Researcher: The target is barstar, the bacterial barnase inhibitor.

Target sequence: MVTQRAFEYVESQNSIFNEDHFILKVPAGIGSKTELLAVLASAGHFPEYFGGNWDALEDCLRDLSWISQKEVVILHNDLPLQGTPADCRIYLEVLQTVLADWAEIARPNAAEPPSEWAYVDHDLRIVFPLEAEKTVAKLRGT

Starting binder: DRDREELEAEIAELSAEAIRRRMSYEDVLEFFQDFHEEYIEEVRKERGLGERELPIYAEKVKRRLIRALAKVWRAIQRLLQ

Predicted structure:
Amino acid sequence: MVTQRAFEYVESQNSIFNEDHFILKVPAGIGSKTELLAVLASAGHFPEYFGGNWDALEDCLRDLSWISQKEVVILHNDLPLQGTPADCRIYLEVLQTVLADWAEIARPNAAEPPSEWAYVDHDLRIVFPLEAEKTVAKLRGT
Amino acid sequence: DRDREELEAEIAELSAEAIRRRMSYEDVLEFFQDFHEEYIEEVRKERGLGERELPIYAEKVKRRLIRALAKVWRAIQRLLQ
Repeated sequence: MVTQRAFEYVESQNSIFNEDHFILKVPAGIGSKTELLAVLASAGHFPEYFGGNWDALEDCLRDLSWISQKEVVILHNDLPLQGTPADCRIYLEVLQTVLADWAEIARPNAAEPPSEWAYVDHDLRIVFPLEAEKTVAKLRGT
Repeated sequence: DRDREELEAEIAELSAEAIRRRMSYEDVLEFFQDFHEEYIEEVRKERGLGERELPIYAEKVKRRLIRALAKVWRAIQRLLQ
């Protein structure tokens, strides 16, 4: 039901990524909300309307119209914000909300004419290192 | 954020109306474009955004409307299947 709505965990870079994918790389060691948002905006080429907060991140990640590749991968080198668990939890909630939204809209049933108002469909993937799985589960848990 | 909540509520009303009326694609498009124009004019009058800030905000709103439009059109198509 929900393969596109779950985070993925990988042990190492391997052949799970097509060269035609857009890869948004998040480097290890990001310790603050402000730094994380700046890195995401830069690596994702976020447009000028990005306001630099969690709601703005959600808006941009649900848009992605400036990216031409069908598959968009947010690739984390570690779990960011480990020193600020409250912010990390919010980040993970934003990512999960965005994944669910893309999964919900991902099955267009009707032709949509080309226009400046045409929606650009993507397959969004959220990838963490395998080592992060237990911590992510704990932060997202009850 | 109150501003986000108010916009989302208006988009939800717009979406529900378009679905209830089983609008054609062209009608849905016009409906959302007209809303965008009217909403941004209200923001211009009420919030005093500067000449630089208003176009940026207008684009943000437009992107939200584009996604809502796609959801509405796809919902209408499911109803007509």

Modeller: All structures and binding outcomes here are computed, not measured.

Researcher: Should I expect I56L, R67F and R74K, in binder helix 3, to leave binding intact, or change it?

Modeller: Leave it intact, by prediction. F67 gains packing on target W102 and I105, but L56 loses target Y49, and K74 lacks the arginine's salt bridges to target E112 and D121. Gains and losses may cancel. The starting binder remains the parent sequence.

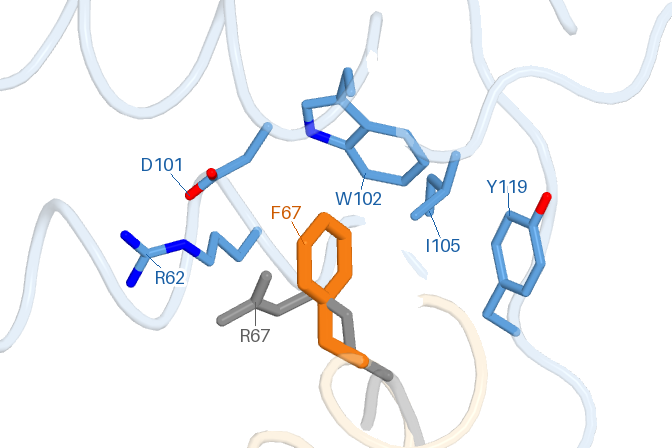
R67F beside target R62, D101, W102, I105 and Y119, with the old side chain gray, the new orange and target residues blue. Only one of the repeated predictions is pictured each time, with dashes for its possible hydrogen bonds; the text goes by what most predictions agree on, which may be fewer bonds.

Researcher: R67F alone would impair recognition of the target. True?

Modeller: Not true; predicted recognition improves. The arginine pairs with target D101 but sits near the positive target R62. Phenylalanine packs against both, plus W102 and I105. Removing repulsion and adding a hydrophobic ring probably outweighs the lost salt bridge. This variant becomes the parent sequence.

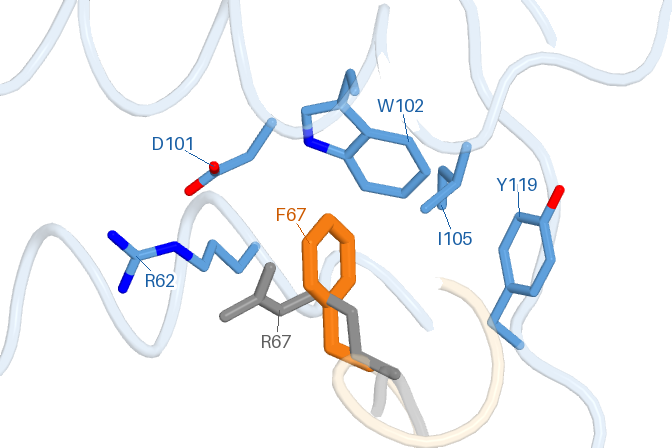
R67F among target R62, D101, W102, I105 and Y119.

Researcher: Do Y25R, L29E and Q33K, in helix 2, make it bind better?

Modeller: Yes, predicted binding goes up. E29 adds a hydrogen bond to target S115, while E29 and K33 keep contact with target W117, joined by binder L69. R25 gives up the tyrosine's packing on target E112 and P113. No mutation can be credited alone, and all three carry forward.

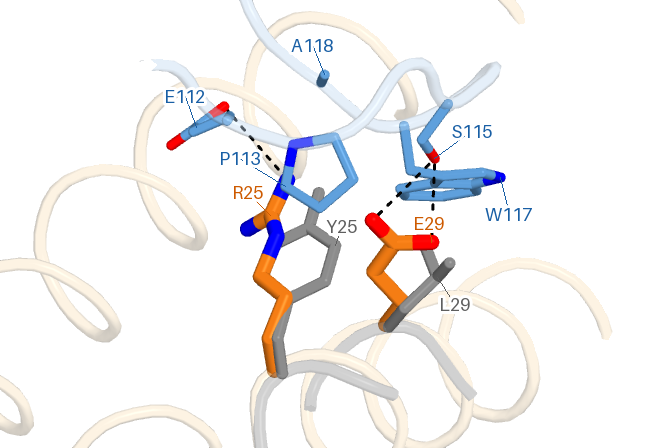
Y25R and L29E near target E112, P113, S115 and W117.

Researcher: What happens to binding with E29D, F67L and L69H?

Modeller: It is predicted to get much weaker. D29 and helix 3's H69 keep their partners, but L67 loses target D101, W102 and I105, and binder R64 loses its salt bridge to target D59. The missing ring may matter, as may a more polar residue against target W117.

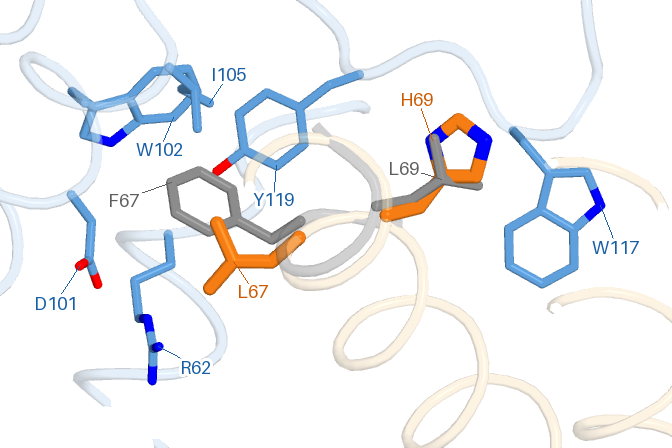
F67L and L69H with target R62, D101, W102, I105 and W117.

Researcher: Would K45R in helix 2, with I56L and R64I in helix 3, hurt how the binder sticks?

Modeller: No, the predictions show no real effect. Position 45 has no stable target contact, L56 loses target Y49, and I64 still rests against target D59 without the salt bridge. That charge pair seems dispensable here. The parent sequence stays.

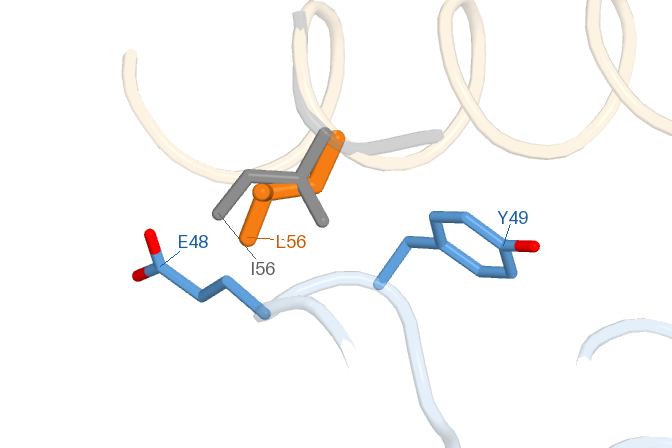
I56L beside target E48 and Y49.

Researcher: Should I expect F32Y in helix 2, with L65K and F67Q in helix 3, to change binding?

Modeller: Yes, much for the worse, as modelled. Y32 keeps contact with target W117, but K65 only grazes the ring that leucine lies against. Q67 hydrogen bonds to the backbone of target R62 yet loses D101 and W102. Polar side chains probably suit these two patches poorly.

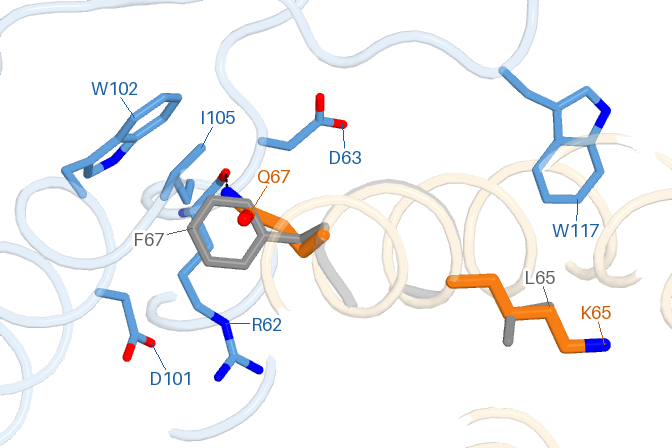
F67Q and L65K with target R62, D101, W102, I105 and W117.

Researcher: R25H, with K62E and I66L in helix 3, would impair recognition. True?

Modeller: True, predicted recognition is severely impaired. Binder K62 forms a salt bridge with target E116, and glutamate removes it, bringing negative charge to an acidic loop. H25 remains marginal and L66 keeps target W117 and Y119, so the charge reversal is the likeliest cause, though it isn't isolated.

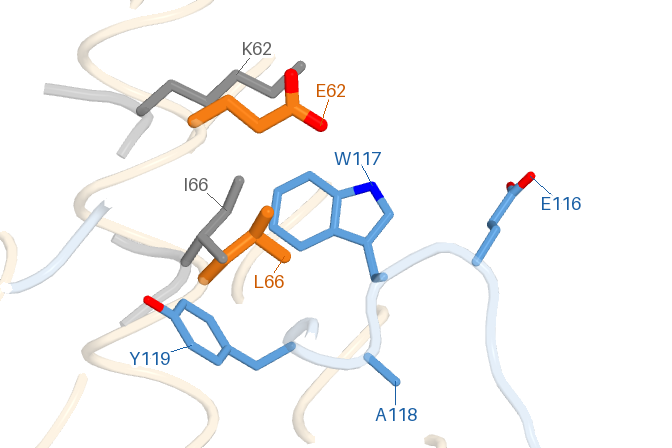
I66L and K62E near target E116, W117 and Y119.

Researcher: Do K62R and F67A make it bind better?

Modeller: No, it is expected to bind far worse. Binder R62 trades the salt bridge with target E116 for a hydrogen bond to its backbone. A67 reaches only target R62, probably leaving the space beside W102 and I105 unfilled.

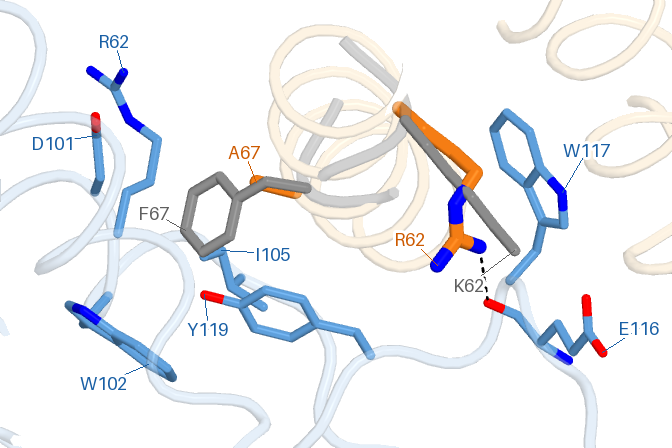
F67A and K62R with target R62, W102, I105, E116 and W117.

Researcher: What happens if we go with R64Y?

Modeller: Predicted binding gets much weaker. Tyrosine hardly reaches target D59, the arginine's salt bridge partner, and binder F67 loses target W102. Since the I64 variant tolerates losing that bridge, the bulky ring may fit poorly and disturb its neighbours.

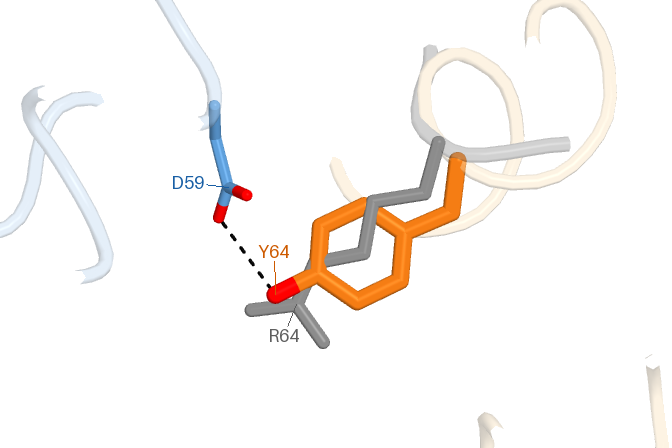
R64Y beside target D59.

Researcher: Would F67V and A70R, both in helix 3, hurt binding?

Modeller: Yes, they're predicted to hurt badly. V67 loses target D101, W102 and I105. Where alanine touches target I105 and Y119, R70 pairs with D101 and lies against W102 and Y119. Those contacts apparently can't replace the phenyl ring, or the long arginine crowds the site.

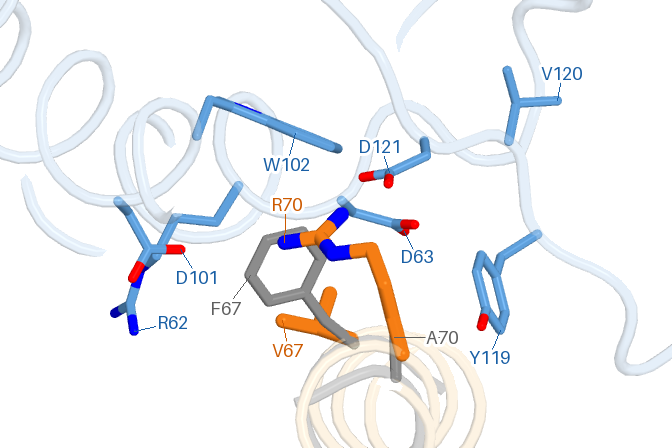
A70R and F67V among target R62, D63, D101, W102 and Y119.

Researcher: Should I expect R25K, E29K and K71R to leave binding intact, or change it?

Modeller: Change it, for the worse, by prediction. K25 gains a salt bridge to target E112, but K29 loses the hydrogen bond to target S115, and R71 in helix 3 loses target E104. Binder F32 and L69 also leave target W117. Any of these losses could contribute.

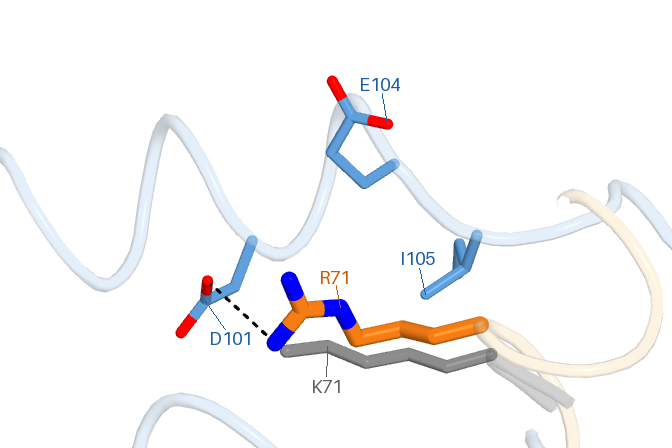
K71R beside target D101, E104 and I105.

Researcher: R64I with K71L would impair recognition. True?

Modeller: Not true; recognition is predicted to improve. I64 packs against target D59, and L71 against target E104 and I105. Both positions give up salt bridges, while binder R78 gains one with target E104. Aliphatic packing seems to serve even beside acidic residues, though neither mutation is isolated. Both join the parent sequence.

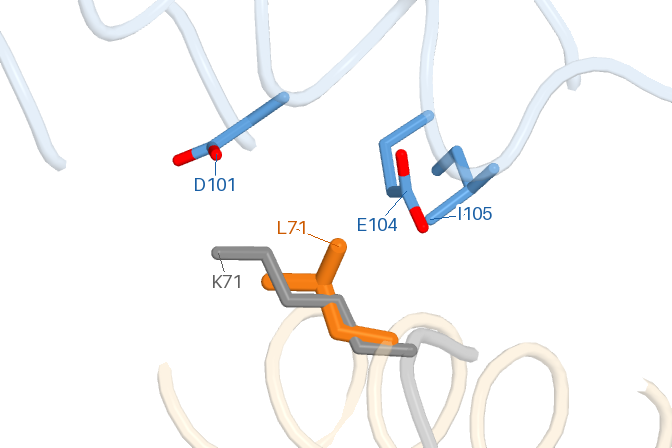
K71L beside target D101, E104 and I105.

Researcher: Do K60S and R63F, in helix 3, improve binding?

Modeller: No, computed binding is far worse. S60 still touches target Y49, but F63 leaves it, contacting target D63 and S65. Thinner cover over Y49 and two fewer positive charges facing an acidic surface may explain the drop.

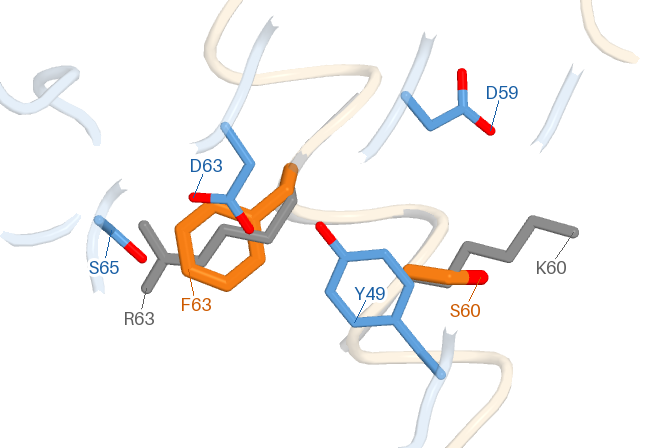
R63F and K60S near target Y49, D59, D63 and S65.

Researcher: What happens with V28L, in helix 2, and L71K?

Modeller: Nothing really; predicted binding is roughly unchanged. Position 28 makes no lasting target contact. K71 regains salt bridges to target D101 and E104 as binder R78 loses its own, suggesting that either lysine or leucine serves at 71. The parent sequence keeps V28 and L71.

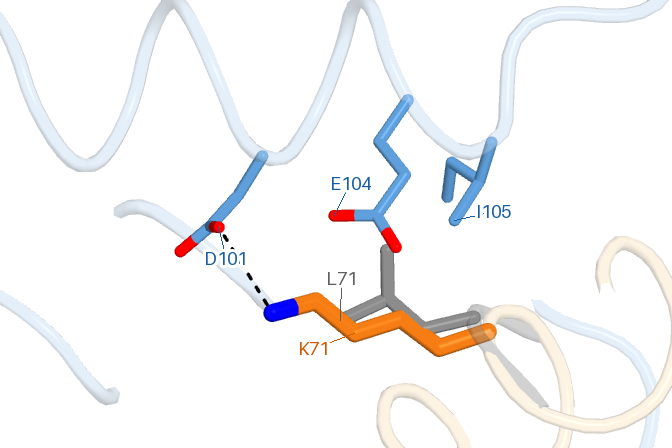
L71K beside target D101, E104 and I105.

Researcher: Would F67G hurt how the binder sticks?

Modeller: Yes, it's predicted to hurt greatly. Packing against target R62, D101, W102 and I105 gives way to faint contact with I105 and Y119. This single mutation supports the ring's importance, although glycine may also destabilize the helix.

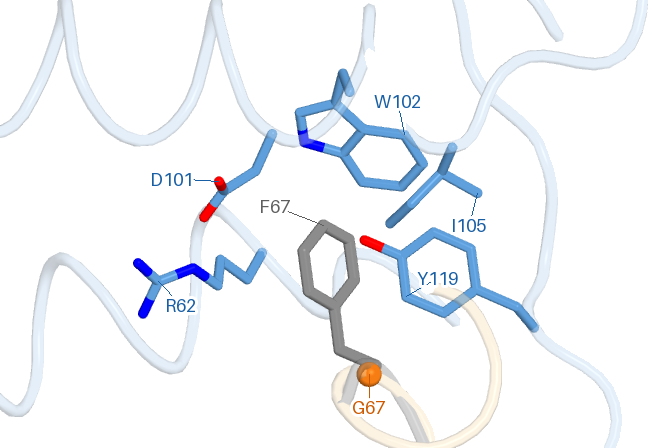
F67G among target R62, D101, W102, I105 and Y119.

Researcher: Should I expect F32Y alone to leave binding intact, or change it?

Modeller: Leave it intact, as modelled. Either ring rests on target W117, so the hydroxyl seems to add little. That points to L65K, F67Q or both in the earlier variant containing F32Y. The parent sequence stays.

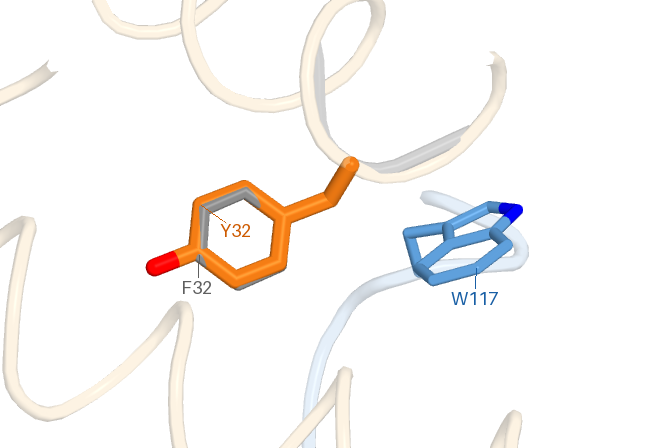
F32Y beside target W117.

Researcher: I64T, R74K and R78F, all in helix 3, would impair recognition. True?

Modeller: True, predicted recognition is impaired. T64 only brushes target D59, and F78 loses the salt bridge to target E104. K74 adds hydrogen bonds to the backbone of target I105 and R107, apparently too little to compensate.

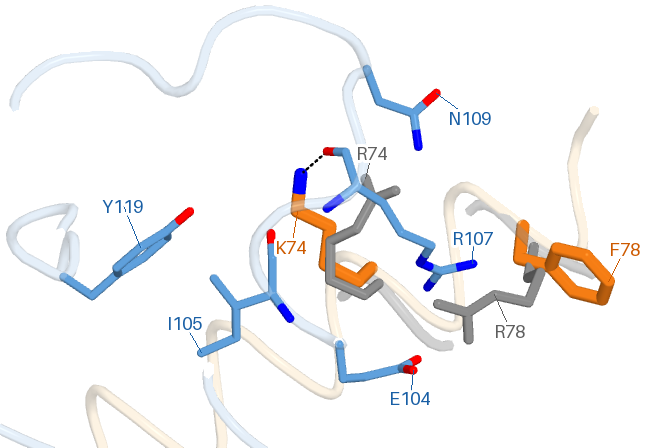
R74K and R78F near target E104, I105 and R107.

Researcher: Do F32Y and I56K make it bind better?

Modeller: No, it is predicted to bind worse. Y32 keeps target W117 and is neutral alone, which implicates I56K. Lysine pairs with target E48 but gives up isoleucine's packing on E48 and Y49, apparently a poor trade.

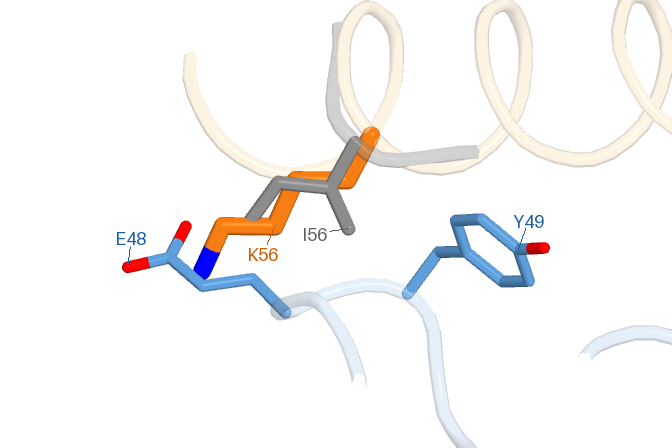
I56K beside target E48 and Y49.

Researcher: Which design is best overall?

Modeller: The one carrying Y25R, L29E, Q33K, R64I, R67F and K71L. It is predicted to bind far better than the start, with a confidently modelled interface.

Final binder: DRDREELEAEIAELSAEAIRRRMSREDVEEFFKDFHEEYIEEVRKERGLGERELPIYAEKVKRILIFALALVWRAIQRLLQ

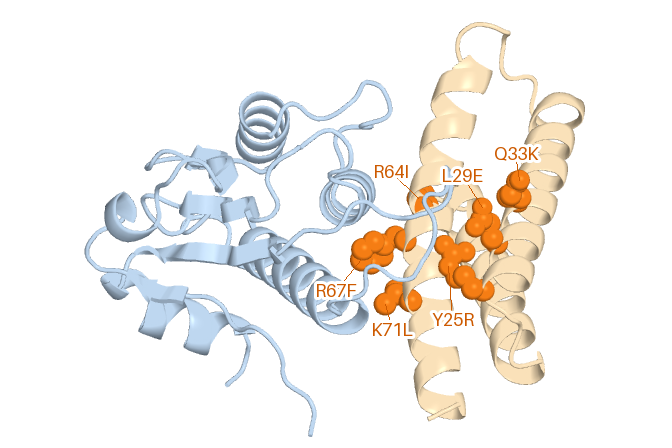
The final complex, with the target pale blue, the binder pale orange and side chains that differ from the start as orange spheres.

Researcher: What does this target want from a binder?

Modeller: Most clearly, the predictions favor phenylalanine at binder position 67, against target R62, D101, W102 and I105. Every variant that swaps it for something smaller or polar fares far worse. At a second patch, binder F32, L65, I66 and L69 give target W117 hydrophobic cover, while binder E29 hydrogen bonds to target S115.

They also favor isoleucine at binder positions 56 and 64, and accept leucine or lysine at 71 and phenylalanine or tyrosine at 32. Positive residues look worth keeping at 60 and 63 near target Y49, at 62 facing target E116, and at 78 facing target E104, though that evidence comes from combined mutations.

They disfavor tyrosine at binder position 64 and, less certainly, glutamate at 62 or lysine at 56 or 65. Although the site is acidic, a new salt bridge is no assurance of better predicted binding when it costs close packing.